# Substitutions in a nanobody designed against a bacterial enamine/imine deaminase

Target sequence: MKIINTVNAPKAIGPYTQAILVNNTLYVSGQLPVELESGTKLDDVYAATLKCLSYILEIVSAAGMTKTNIVKCNVYLKDLDDFAIMNKAYGEFFSDHKPARVAIEVSKLPKDVVVEIDCIAAI

Starting nanobody (VHH): QVQLQESGGGLVQAGGSLRLSCAASGNLSSIKWVGWYRQAPGKEREFVAAIDKSGITVYADSVKGRFTISRDNAKNTVYLQMNSLKPEDTAVYYCASYEPKYWGQGTQVTVSS

This is the structural model for those sequences.
Amino acid sequence: MKIINTVNAPKAIGPYTQAILVNNTLYVSGQLPVELESGTKLDDVYAATLKCLSYILEIVSAAGMTKTNIVKCNVYLKDLDDFAIMNKAYGEFFSDHKPARVAIEVSKLPKDVVVEIDCIAAI
Amino acid sequence: QVQLQESGGGLVQAGGSLRLSCAASGNLSSIKWVGWYRQAPGKEREFVAAIDKSGITVYADSVKGRFTISRDNAKNTVYLQMNSLKPEDTAVYYCASYEPKYWGQGTQVTVSS
Repeated sequence: MKIINTVNAPKAIGPYTQAILVNNTLYVSGQLPVELESGTKLDDVYAATLKCLSYILEIVSAAGMTKTNIVKCNVYLKDLDDFAIMNKAYGEFFSDHKPARVAIEVSKLPKDVVVEIDCIAAI
Repeated sequence: QVQLQESGGGLVQAGGSLRLSCAASGNLSSIKWVGWYRQAPGKEREFVAAIDKSGITVYADSVKGRFTISRDNAKNTVYLQMNSLKPEDTAVYYCASYEPKYWGQGTQVTVSS
């Protein structure tokens, strides 16, 4: 197995890695919508969704994969009332590609962010 | 703090049109997203439409092509133009902001067949 790291996504600050590659399958840790340098969180769900997905793509690309290799996304929302706005950003990001997906409301997210997204990618 | 006030609800025949207004008591331009939700008796509240401060729009599939959301930041108002109304559009319509989350009081829309 291979540990995947990139400076173009938030550094792991705990007992986890950005991603692990095992048997052509990439497991990507949950991405938070925070600016790399300042750590400032994005409170606009549309922009926050795009930020999470952009970090996922940076990590996926660091593993030698592309957007179309993303096969599953898990979307965790602070408030499910935000689903339609999240879904707009998500659909624009993936365009013609449609990964499998779960989208749920959770009671609390790290840093009190509005959205967190993880994914699985495969060749 | 922003407060939201809906108006323009009422009784309308199927196929008719109605325009809802959502007036903000604060500075609407500081709120990125404003939207409309609706709730029929005995049903969960459902999303209708949303608009951001730059004019990006989102619509529920059930209202696409019939409803239009618009925003006038100078007048601190968001509008929902509802055309080709159907009895299944009957509900209380709520205006909402997102971050921060505020809800209006709701306005009743009744579409008779």

The target was a bacterial enamine/imine deaminase. Its binding site combined the packing surfaces of Tyr46, Ala84 and Ile85, all in helices, with many charged residues, including Asp43, Asp44, Asp79, Asp81, Asp82 and Lys88. The nanobody met this surface with its three complementarity-determining regions (CDRs) and part of its framework. Residues are numbered sequentially along each chain, not by an antibody scheme.

All structures were computed, and every statement about binding is a prediction from scoring a modelled interface, not a measurement.

## Trp33Ser

Replacing Trp33 in CDR1 with serine gave a mutant expected to be a far weaker binder than the starting design. The tryptophan had hydrogen-bonded to target Asp44 and lain against Tyr46 and Ile85. Serine is probably too short to do both jobs, and the mutant could not be placed reliably on the target.

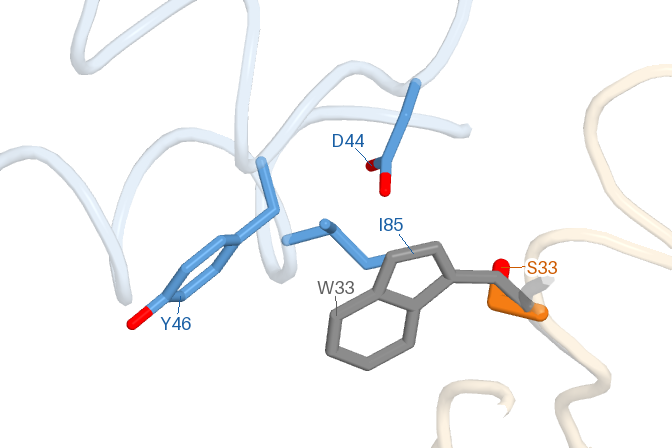
Trp33Ser laid onto the earlier pose, with the old side chain gray, the new one orange, and target Asp44, Tyr46 and Ile85 blue. Only one of the repeated predictions is pictured each time, with dashes for its possible hydrogen bonds; the text goes by what most predictions agree on, which may be fewer bonds.

## Ala50Ile

The CDR2 substitution Ala50Ile was far inferior by the score. The alanine methyl group had rested against target Ile85, whereas the mutant yielded no trustworthy complex. A larger hydrophobic side chain helps only where there is room, and here there may have been little.

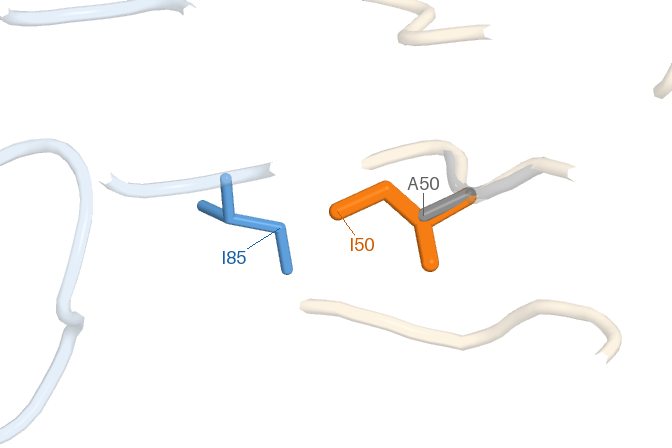
Ala50Ile superimposed on the earlier pose beside target Ile85.

## Trp33Ser and Lys101Ala

Pairing Trp33Ser with Lys101Ala in CDR3 was predicted to weaken binding greatly. Along with the indole ring, this removed the charge that had formed salt bridges to target Asp79 and Asp81, and no dependable model emerged. Because Trp33Ser was already very damaging alone, the mutant revealed little about the lysine.

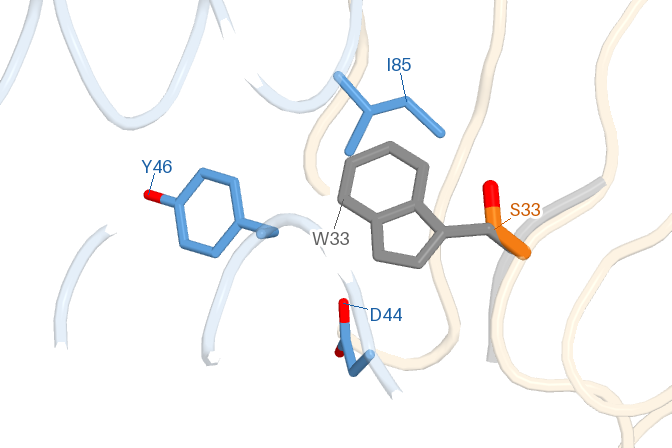
Trp33Ser from the double mutant, overlaid on the earlier pose with target Asp44, Tyr46 and Ile85.

## Lys32Arg and Ala50Phe

A mutant carrying Lys32Arg in CDR1 and Ala50Phe in CDR2 scored far below the starting design. Nanobody Lys32 had leaned on target Asp44, and Ala50 on target Ile85, but the new contacts could not be established. Arginine preserves the positive charge, so crowding by phenylalanine seemed the likelier cause, in keeping with Ala50Ile. Neither substitution was tested alone, however.

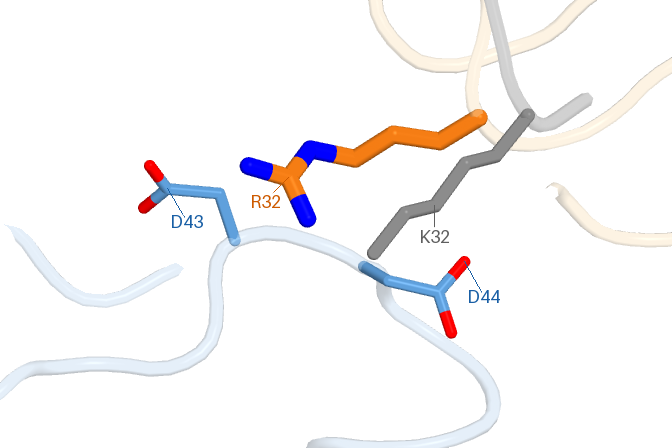
Lys32Arg near target Asp43 and Asp44.

## Thr57Trp and Glu99Ala

With Thr57Trp in CDR2 and Glu99Ala in CDR3, the nanobody was expected to be a weaker binder. Thr57 had only grazed target Lys88, while Trp57 made a backbone hydrogen bond to it. Glu99 had packed against target Asp43 and Val114, but alanine scarcely reached Asp43. Nanobody Asp52 also came close to the like charge of target Asp44. Lost packing and added repulsion may have outweighed the new bond, though the effects of the two substitutions could not be separated.

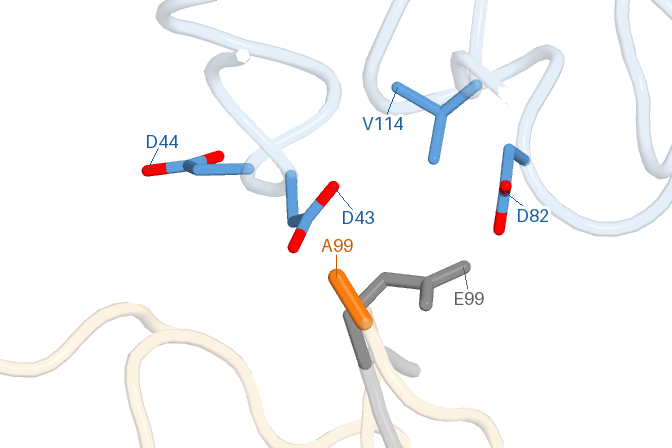
Glu99Ala among target Asp43, Asp44, Asp82 and Val114.

## Tyr98Asp and Lys101Arg

Together, the CDR3 substitutions Tyr98Asp and Lys101Arg were far inferior by the score. Tyr98 had covered target Ile85, and Lys101 had paired with target Asp79 and Asp81; the mutant's placement was uncertain. A new carboxylate near target Asp81 and Asp82 would plausibly be repelled, although the bulkier tip of arginine might also have fitted poorly.

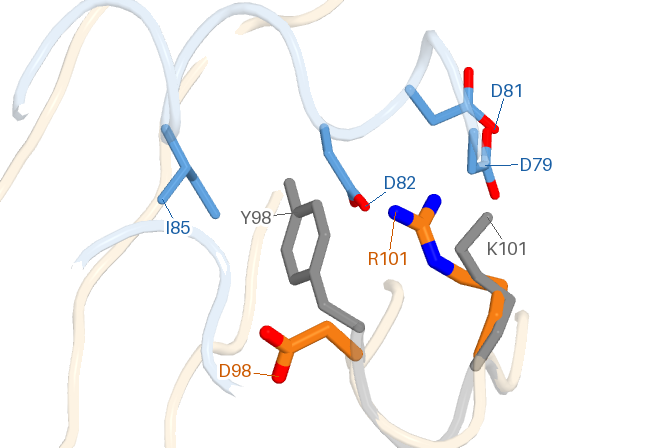
Tyr98Asp and Lys101Arg mapped onto the earlier pose with target Asp79, Asp81, Asp82 and Ile85.

## Trp33Tyr

Exchanging one aromatic residue for another, Trp33Tyr, gave a much weaker predicted binder. No convincing bound arrangement was found. Tyrosine has both a ring and a hydrogen-bond donor, but its geometry presumably could not reproduce the way tryptophan bonded to target Asp44 while covering Tyr46 and Ile85.

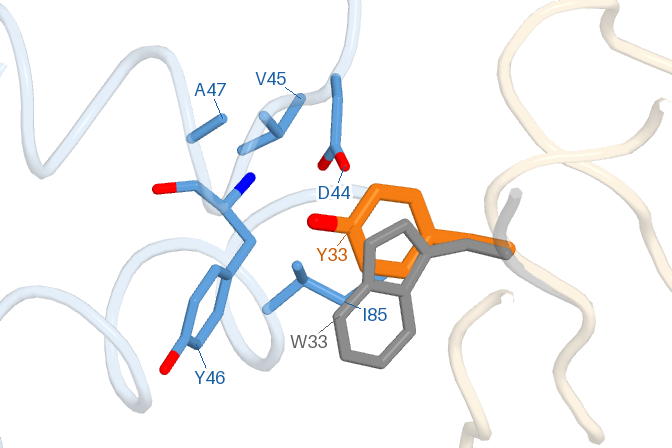
Trp33Tyr set on the earlier pose, with target residues including Asp44, Tyr46 and Ile85.

## Ile56Tyr

By the score, Ile56Tyr in CDR2 was far inferior to the starting sequence, which remained the best design so far. Isoleucine had touched target Tyr46. Tyrosine kept that contact, added packing against target Lys88 and hydrogen-bonded to target Glu92, while framework Trp103 of the nanobody settled against target Asp81. These gains did not explain the result, and showed that added contacts need not improve a design.

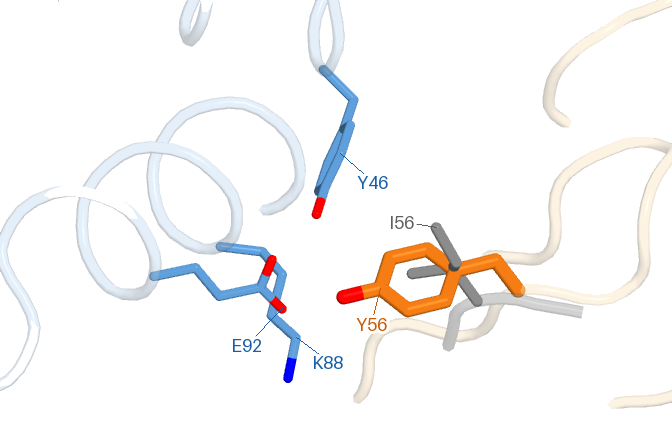
Ile56Tyr with target Tyr46, Lys88 and Glu92.

## Ile56Arg and Tyr98Asn

The mutant combining Ile56Arg in CDR2 with Tyr98Asn in CDR3 was expected to be a stronger binder. Arg56 retained the isoleucine's packing against target Tyr46 and extended it to Lys88. Asn98 exchanged the tyrosine's contact with target Ile85 for a hydrogen bond to target Asp82.

Arginine offers a long, flexible stem for packing and a charge that may suit a largely acidic site, while asparagine can donate a hydrogen bond to a carboxylate. Either or both could have produced the gain. Both were carried forward in the new best design so far.

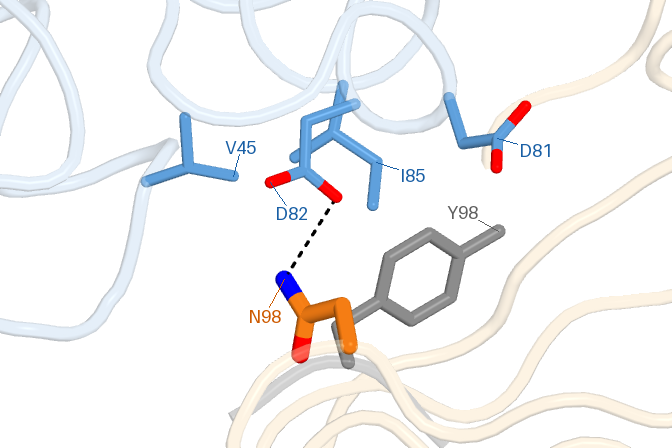
Tyr98Asn with target Val45, Asp81, Asp82 and Ile85.

## Val58Glu

Introduced into this new background, Val58Glu in CDR2 was far inferior by the score. Valine had nestled against target Ala84 and Lys88, and the mutant gave no reliable complex. Although glutamate might seem a natural partner for that lysine, the result suggested that this position needed compact nonpolar packing and could not accommodate a partly buried charge.

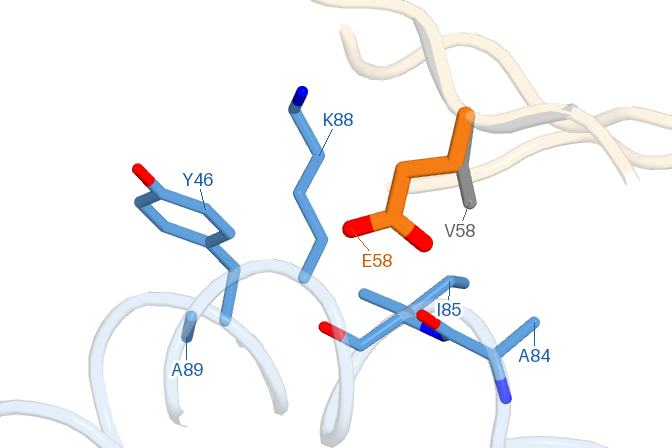
Val58Glu laid onto the earlier pose, with target residues including Ala84, Ile85 and Lys88.

## Arg56Gly

Arg56Gly was expected to make a much weaker binder than the best design so far. Where arginine had lain against target Tyr46 and Lys88, glycine made no lasting contact. Elsewhere, nanobody Glu99 gained packing against target Val114, but Lys101 lost its salt bridge to target Asp81. The side chain at position 56 therefore appeared to matter, although glycine may also have loosened CDR2.

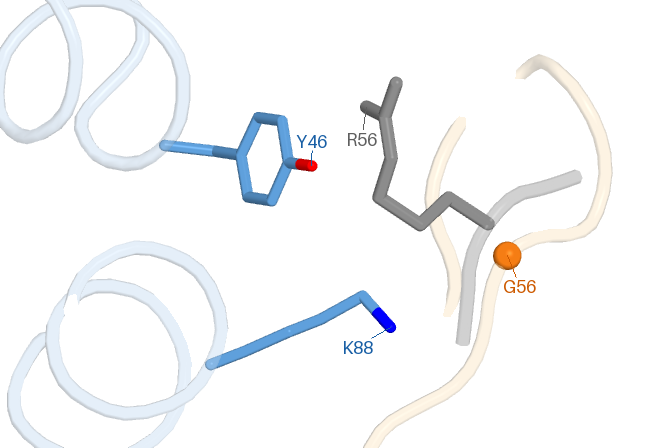
Arg56Gly beside target Tyr46 and Lys88.

## Thr57Ser and Lys101Val

The combination of Thr57Ser and Lys101Val proved far inferior by the score. In the best design so far, Thr57 made a backbone hydrogen bond to target Lys88, and Lys101 bridged target Asp79 and Asp81. The mutant could not be positioned with confidence. Serine could in principle keep a backbone bond, whereas valine cannot form salt bridges, so loss of the lysine was the more plausible, though unproven, cause.

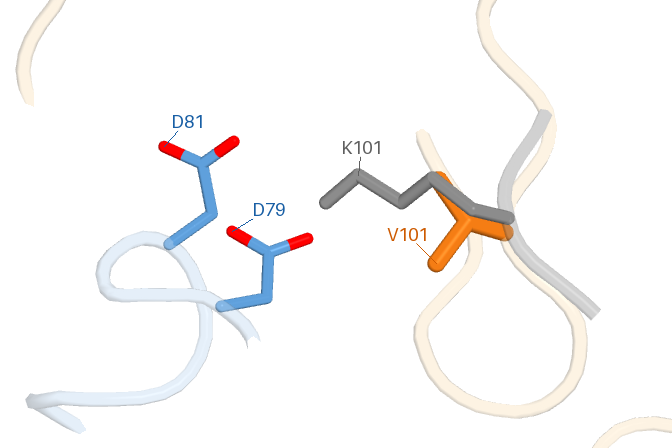
Lys101Val overlaid on the earlier pose with target Asp79 and Asp81.

## Thr57Arg and Asn98Tyr

Weaker binding was predicted when Thr57Arg accompanied the reversion Asn98Tyr. Arg57 merely brushed target Lys88, without the earlier backbone hydrogen bond. Tyr98 regained its packing against target Ile85 but gave up the bond to Asp82. This was consistent with a preference for a small polar residue at position 98, but the substitution at position 57 could equally have been responsible.

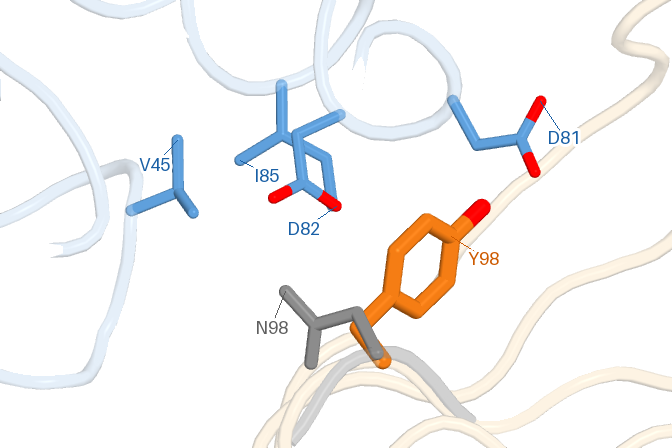
Asn98Tyr facing target Val45, Asp81, Asp82 and Ile85.

## Trp33Tyr and Lys101Val

A mutant with both Trp33Tyr and Lys101Val ranked far below the best design so far. It replaced the indole that met target Asp44, Tyr46 and Ile85, removed the charge facing target Asp79 and Asp81, and produced no credible pose. Trp33Tyr alone had been very harmful in the starting design and may have sufficed here.

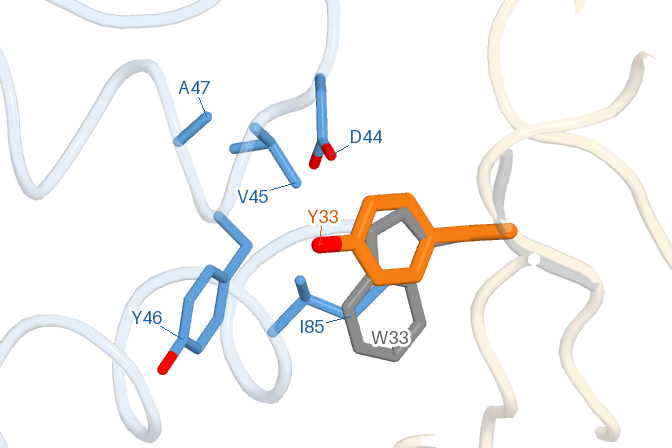
Trp33Tyr from the double mutant, placed on the earlier pose near target Asp44, Tyr46 and Ile85.

## Trp33Phe

The single substitution Trp33Phe was expected to yield a far weaker binder, and its contacts could not be assigned reliably. Phenylalanine is smaller than tryptophan and has no side-chain donor for target Asp44. Taken with the serine and tyrosine mutants, this suggested that the site needed both the broad indole surface and its particular hydrogen-bond geometry.

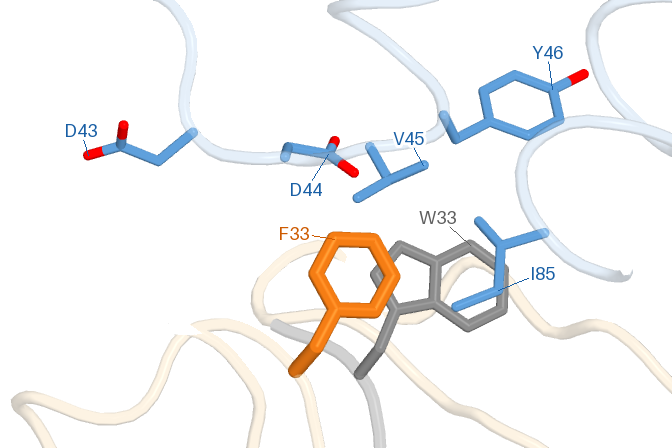
Trp33Phe with target Asp43, Asp44, Val45, Tyr46 and Ile85.

## Arg56Ile and Lys101Tyr

The reversion Arg56Ile, made together with Lys101Tyr, was far inferior by the score. Arg56 had contacted target Tyr46 and Lys88, and Lys101 had paired with target Asp79 and Asp81; how the mutant would sit was unclear. Since isoleucine had been compatible with a defined interface in the starting design, suspicion fell mainly on placing an uncharged ring beside the aspartates, though both substitutions may have contributed.

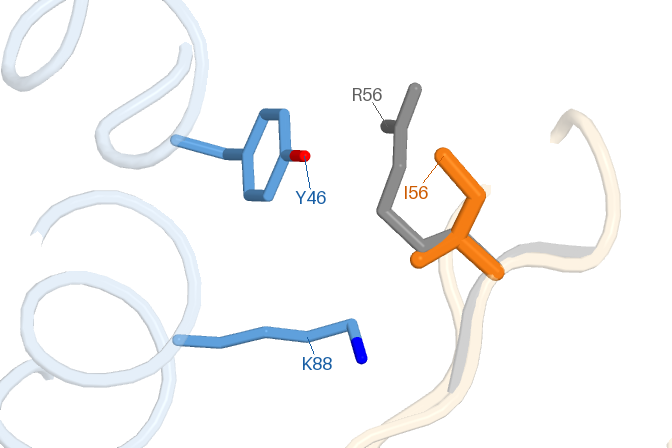
Arg56Ile superimposed on the earlier pose with target Tyr46 and Lys88.

## Asn98Ser

Asn98Ser in CDR3 was superior by the score to the best design so far and was kept. Like asparagine, serine hydrogen-bonded to target Asp82. The differences appeared at neighbouring Glu99 of the nanobody, which regained packing against target Asp43 and formed a salt bridge with target Lys78, while also approaching the like charge of target Asp112. The smaller side chain may have let the loop settle so that these gains outweighed the repulsion.

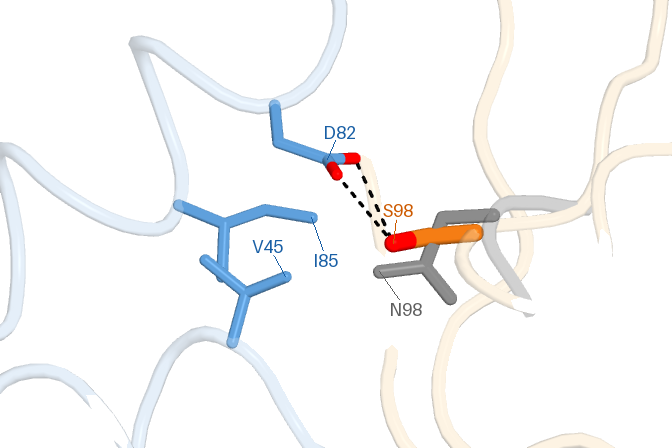
Asn98Ser with target Val45, Asp82 and Ile85.

## The final design: Ile56Arg and Tyr98Ser

The best design overall had this sequence: QVQLQESGGGLVQAGGSLRLSCAASGNLSSIKWVGWYRQAPGKEREFVAAIDKSGRTVYADSVKGRFTISRDNAKNTVYLQMNSLKPEDTAVYYCASSEPKYWGQGTQVTVSS

It differed from the start only by Ile56Arg and Tyr98Ser, yet it was expected to be a far stronger binder, and its interface was modelled with confidence.

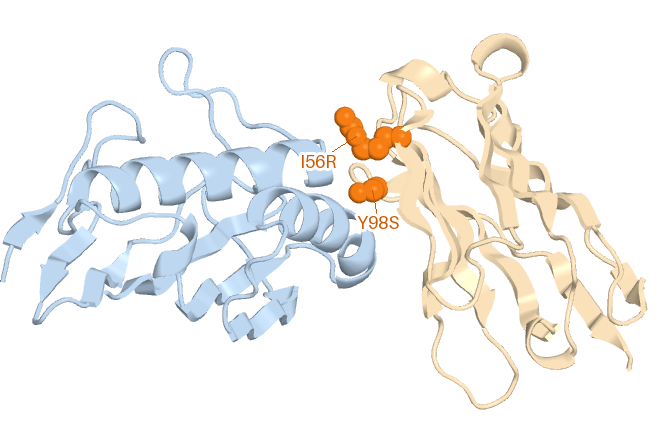
The final complex, with the target pale blue, the nanobody pale orange, and the Ile56Arg and Tyr98Ser side chains as orange spheres.

## What the predictions favored

The predictions favored a closely fitted core over target Tyr46, Ala84 and Ile85. On the nanobody, this meant tryptophan at position 33, which also bonded to target Asp44, a small residue at 50 and a compact nonpolar one at 58, supported by framework Phe47. Arginine at 56 extended the packing from target Tyr46 to Lys88, beside the backbone hydrogen bond of nanobody Thr57.

Against the acidic patch, the best models presented positive charges and hydrogen-bond donors. Nanobody Lys101 paired with target Asp79 and Asp81; every mutant lacking it fared far worse, although it was never changed alone. Framework Tyr37, Arg45 and Trp103, none of them varied, also met target Asp81. A small neutral donor at nanobody position 98 suited target Asp82, with serine preferred to asparagine, and the adjacent Glu99 then reached target Lys78.

The predictions argued against replacing nanobody Trp33 even with another aromatic residue, adding bulk at 50, putting glycine or tyrosine at 56, or placing a negative charge at 58. Less certainly, because the evidence came from double mutants, they also disfavored an acidic residue at 98 and the loss of Glu99 or Lys101.